# Fitting a nanobody to a HEAT repeat protein

This site posed a problem of mixed chemistry: acidic loops lay beside an arginine-rich helix, with leucines, valines and alanines among them. A binder had to negotiate both signs of charge and a nonpolar surface at once. The target was a HEAT repeat domain-containing protein, and the binder a nanobody, numbered sequentially along its chain. All structures and binding effects here were computed, not measured, and could be mistaken.

Target sequence: MSLVELIAQADARGLAASGLACSDRCVPLVYEDDDLLRPLWAHLADGSDWSESLEKARAALTTVDPGEDEAALLVRRMLEEAPAERSGEALREWADACSLAALQVHRLLDPATEDTAPAADAAEDRDGGTEETSSPLVAAELRRQTVVLELVAEHGANGLRRALDVSIEGRRVLQAVVSRRARSQG

Starting nanobody: QVQLQESGGGLVQAGGSLRLSCAASGSIDGIRRTGWYRQAPGKQRELVAAIFPLGGTKYANSVKGRFTISRDNAANTVYLQMNSLKPEDTAVYYCNVGIIDDSYDLDDYWGQGTQVTVSS

Each mutant was built on the best design so far, the baseline, and compared with it. Mutations always refer to the nanobody.

## D29S and I100L

In CDR1, D29 formed a salt bridge with target R183, while I100 in CDR3 rested against target Q175. The double mutant brought no predicted gain or loss, and the baseline stayed. Serine only grazed target S179 and R183, and leucine only grazed target D34 and Q175. With small shifts elsewhere, neither original contact appeared indispensable.

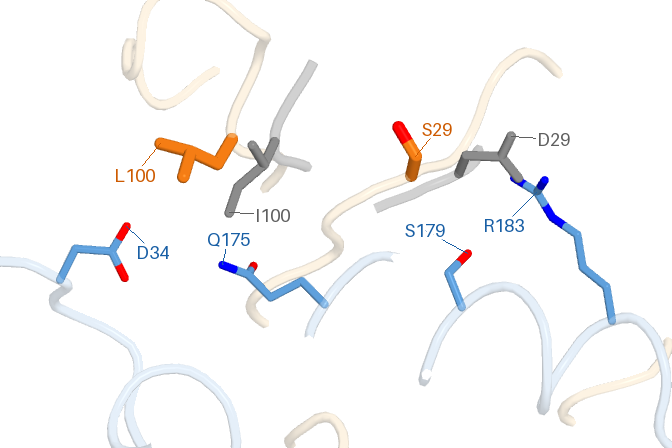
D29S and I100L near target D34, Q175, S179 and R183, with the old binder laid onto the new pose (old side chains gray, new orange, target blue). Throughout, dashed lines are the polar contacts of just the one model drawn; the text follows the consensus of the predictions, so the two can differ.

## L54E

L54 in CDR2 sat among target L29, A71, A72 and V178. Given glutamate there, the mutant was expected to fall short of the baseline. The nanobody took a different pose, with E54 against target S179, R180 and R183 and a backbone hydrogen bond to R183. Burying a carboxylate in the original nonpolar pocket was probably too costly.

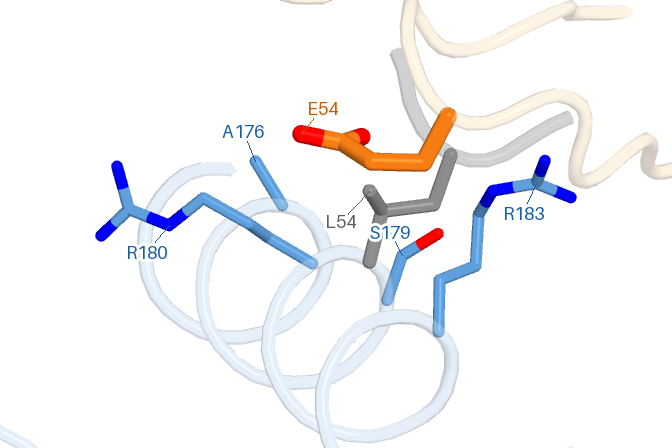
L54E with target S179, R180 and R183, the old binder laid onto the new pose.

## P53T

Next door, P53 leaned on target V178. With threonine, predicted binding was on par with the baseline, which was retained. T53 kept V178 and added target L29, while other contacts came and went. The proline ring was apparently not required.

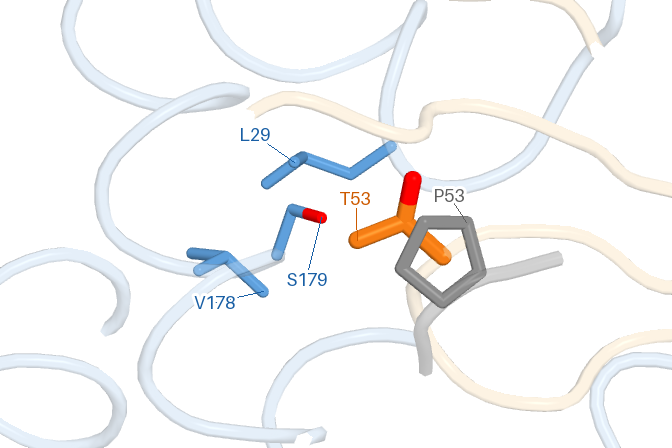
P53T beside target L29, V178 and S179.

## R32W and Y104F

Nanobody R32 hydrogen-bonded to the backbone of target Y31 and E32, paired with D34 and lay along Q175. Y104 in CDR3 touched target R172 and V173, with a backbone hydrogen bond to R172. This mutant was predicted to bind about as strongly and was not adopted. Tryptophan merely brushed its neighbours, while phenylalanine kept the packing without the hydrogen bond. The arginine's polar network seemed worth less than it looked, although the mutations could have offset each other.

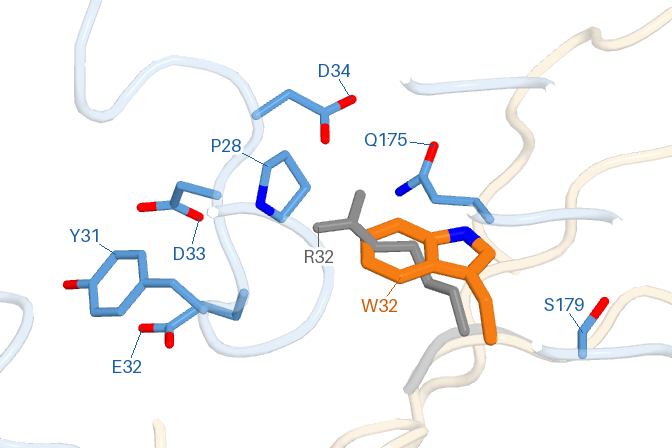
R32W near target Y31, E32, D34 and Q175.

## K58P

K58 in CDR2 lay across target T63 and V64 and formed a salt bridge with target E32. Proline gave a far looser predicted binder than the baseline. No reliable pose emerged, so there were no new contacts to read. Losing the long cationic side chain was a plausible cause, perhaps compounded by proline's backbone constraint.

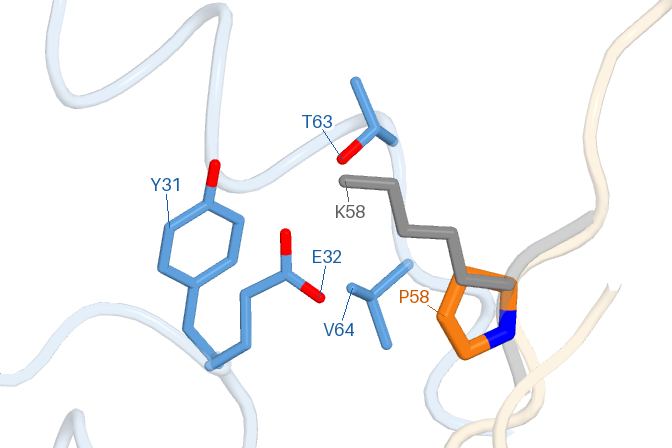
K58P laid onto the earlier pose, with target E32, T63 and V64.

## G56F

G56 in CDR2 just skimmed target V64, D65 and P66. Of the baseline and the phenylalanine mutant, the baseline was by far the better predicted binder. The mutant could not be placed with confidence. I suspect that the ring lacked room, or that the loop needed glycine's backbone freedom.

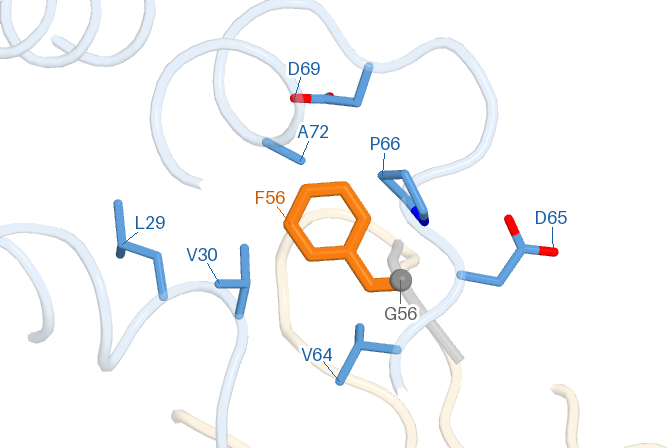
G56F beside target V64, D65 and P66.

## R32Q

Nanobody R32 still held the target's Y31 and E32 backbone, D34 and Q175. The glutamine mutant was a keeper, predicted to bind better, and became the baseline. Q32 gave up the salt bridge but stayed against target Q175 and hydrogen-bonded to its backbone. A compact, neutral amide may have cost less to desolvate than arginine, while offering a hydrogen bond that tryptophan had not made.

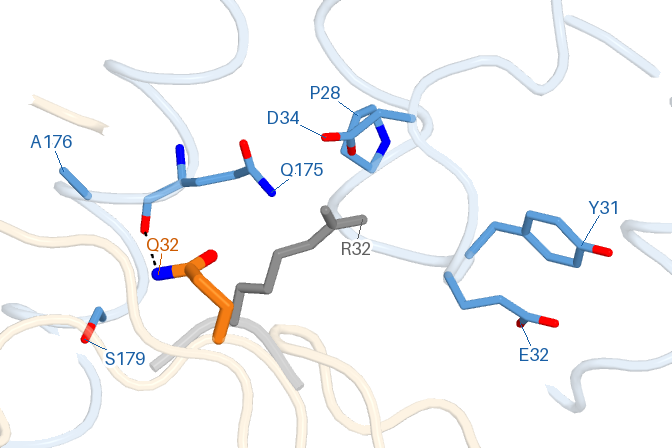
R32Q among target E32, D34 and Q175.

## K58E

Here the lysine that paired with target E32 and covered T63 and V64 had its charge reversed. The mutant was expected to fall far short of the baseline, and it yielded no trustworthy pose. Glutamate would have faced another carboxylate, so both this and the proline result fitted a need for positive charge.

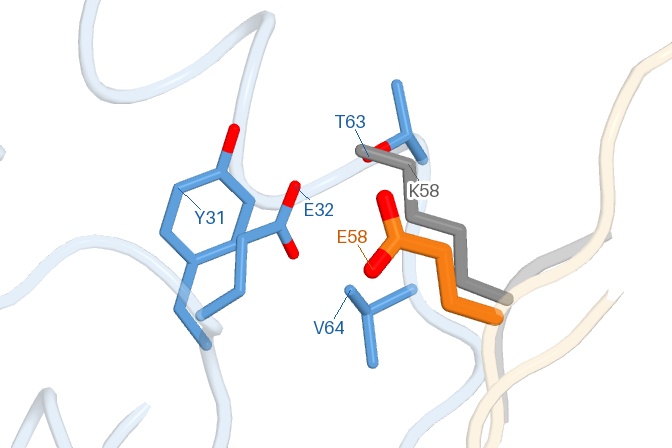
K58E laid onto the earlier pose, with target E32, T63 and V64.

## D29N and R33K

In CDR1, D29 paired with target R183, and R33 rested on target E32. Predicted binding of the double mutant was stronger, and both mutations were carried forward. N29 hydrogen-bonded to target R180 and made a backbone hydrogen bond with R183. K33 kept the E32 contact, and nanobody L106 now reached target R172. Hydrogen bonds may have served better than the salt bridge, but neither mutation could be credited alone.

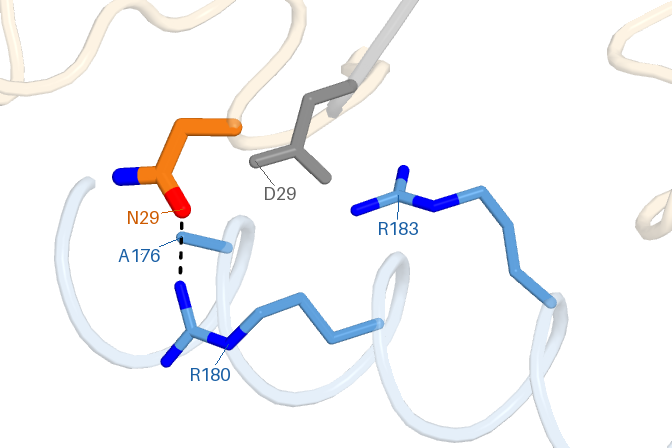
D29N with target A176, R180 and R183.

## G56Y

The glycine skirting target V64, D65 and P66 next became tyrosine. This mutant was predicted to bind far less strongly. Y56 did settle against target V30 and V64, but nanobody L54 shifted toward V178, losing A71, A72 and a backbone hydrogen bond it had by then formed with target L29. The ring seemed to lever the loop from its seat, which could also explain phenylalanine.

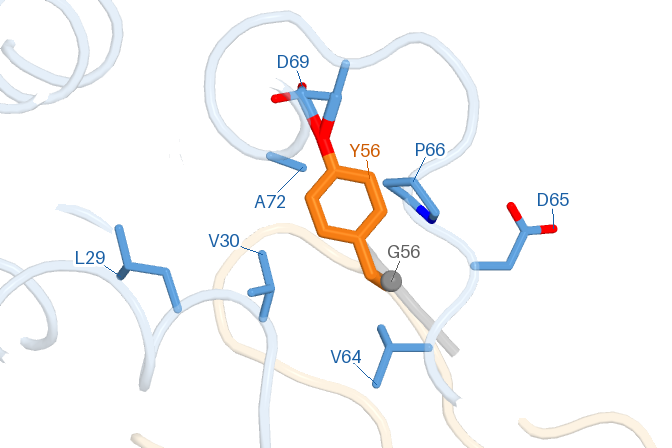
G56Y beside target L29, V30, V64 and A72.

## F52R

F52 in CDR2 nestled against target V30, Y31, E32 and V64. Arginine made a much looser binder in the prediction. It kept V30, Y31 and E32, even forming a salt bridge with the last, but lost V64. The ion pair probably could not repay placing a charge on this largely nonpolar patch.

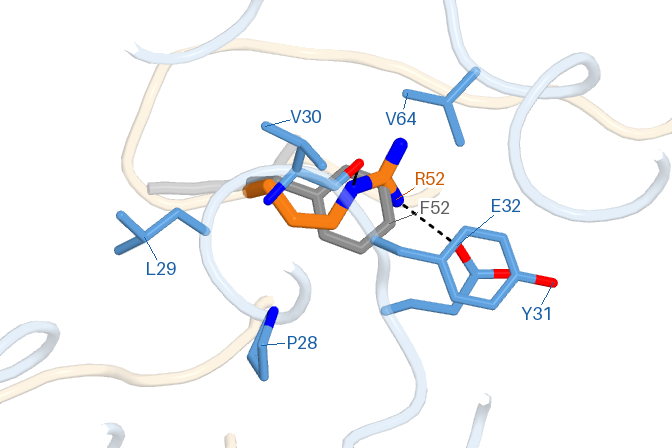
F52R among target V30, Y31, E32 and V64.

## I28H and L54V

I28 in CDR1 scarcely reached target R183, whereas L54 bonded to the backbone of target L29 and touched L29, A71, A72 and L109. Between baseline and mutant, the prediction favored the baseline. Histidine remained peripheral, though nanobody N29 lost its backbone bond to R183. Valine kept L29 and L109 but lost both alanines and the hydrogen bond. An underfilled pocket was the likelier cause, though not an isolated one.

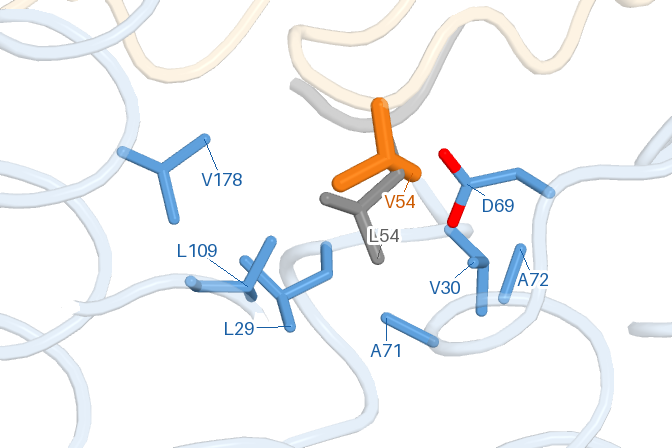
L54V with target L29, A71, A72 and L109.

## G30L and I100V

G30 in CDR1 lightly brushed target A176, S179 and R183, and I100 lay against target Q175. The mutant was predicted to bind worse and was dropped. L30 gained Q175 and A176, while V100 nearly lost Q175. Nanobody N29 and I31 lost their hydrogen bonds to target R180, R183 and S179, despite a new salt bridge from nanobody D102 to target R172. Leucine may have pushed CDR1 off the helix, though valine could have contributed.

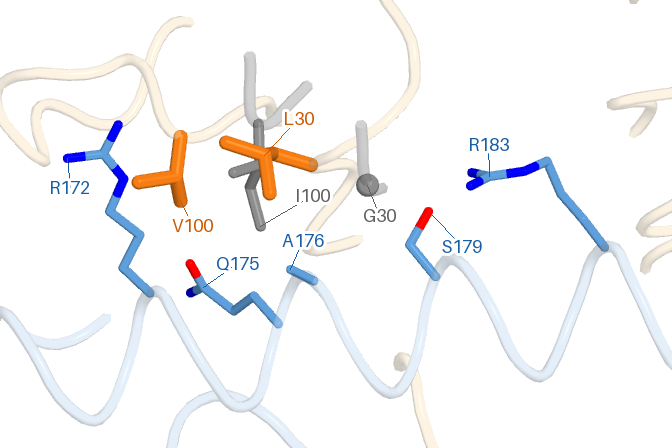
G30L and I100V along target R172, Q175, A176, S179 and R183.

## F52M and P53L

F52 covered target V30, Y31, E32 and V64, and P53 now touched target L29. Given both mutations, the mutant was expected to surpass the baseline, and it took its place. Methionine preserved the phenylalanine's partners, while leucine extended from L29 to target Q175, V178 and S179. Framework N73 also gained target R183. Fuller nonpolar packing plausibly explained the gain, though the mutations were never separated.

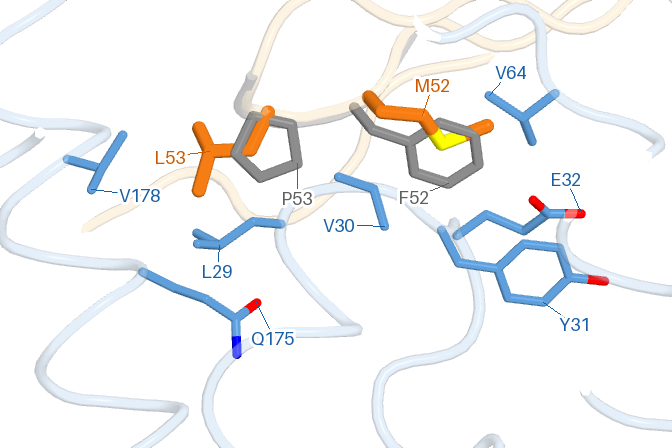
F52M and P53L among target L29, V30, Y31, V64, Q175 and V178.

## G30E and K58L

Nanobody G30 lay close to target A176, S179 and R183. K58 lay against target E32, T63 and V64, with a salt bridge to E32 and a hydrogen bond to T63. The mutant's predicted binding was far weaker, and it was set aside. E30 touched A176 and paired with target R180, which nanobody N29 released. L58 kept the packing but neither polar bond, and nanobody Q32 lost a hydrogen bond to the target's E32 backbone. Lysine's loss fitted the earlier results, though E30 may have shared the blame.

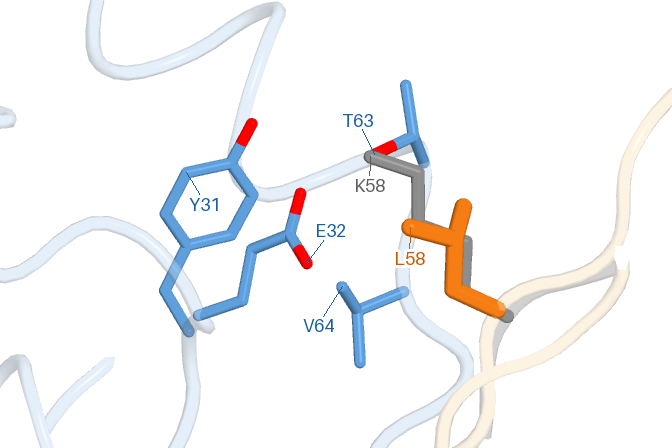
K58L with target E32, T63 and V64.

## The resulting nanobody

The best design carried D29N, R32Q, R33K, F52M and P53L. It had a confidently modelled interface and was predicted to bind far better than the start.

Final sequence: QVQLQESGGGLVQAGGSLRLSCAASGSINGIQKTGWYRQAPGKQRELVAAIMLLGGTKYANSVKGRFTISRDNAANTVYLQMNSLKPEDTAVYYCNVGIIDDSYDLDDYWGQGTQVTVSS

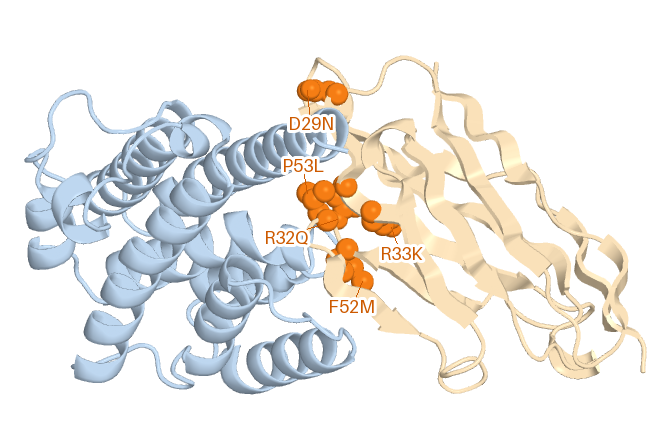
The whole final complex, with the target pale blue, the nanobody pale orange and side chains that differ from the start as orange spheres.

## What this target wants

The predictions favored a nonpolar core in CDR2: M52 over target V30, Y31 and V64, L53 between target L29 and the Q175–S179 stretch, and L54 filling the pocket of target L29, A71, A72 and L109. Beside that core, they favored glycine at 56, the T57 backbone bonded to target D65, and lysine at 58 facing target E32.

In CDR1, they favored neutral amides at 29 and 32, K33 against target E32, and a glycine at 30 that apparently let the I31 backbone reach target S179. In CDR3, I100, Y104 and L106 covered the helix around target R172 and Q175, with some apparent tolerance for conservative changes at 100 and 104.

They argued against charge at 52 or 54, aromatic rings at 56 and replacing K58, and more tentatively against shortening L54 or enlarging G30. A new salt bridge alone was no sign of better predicted binding, especially when it came at the cost of existing packing or hydrogen bonds.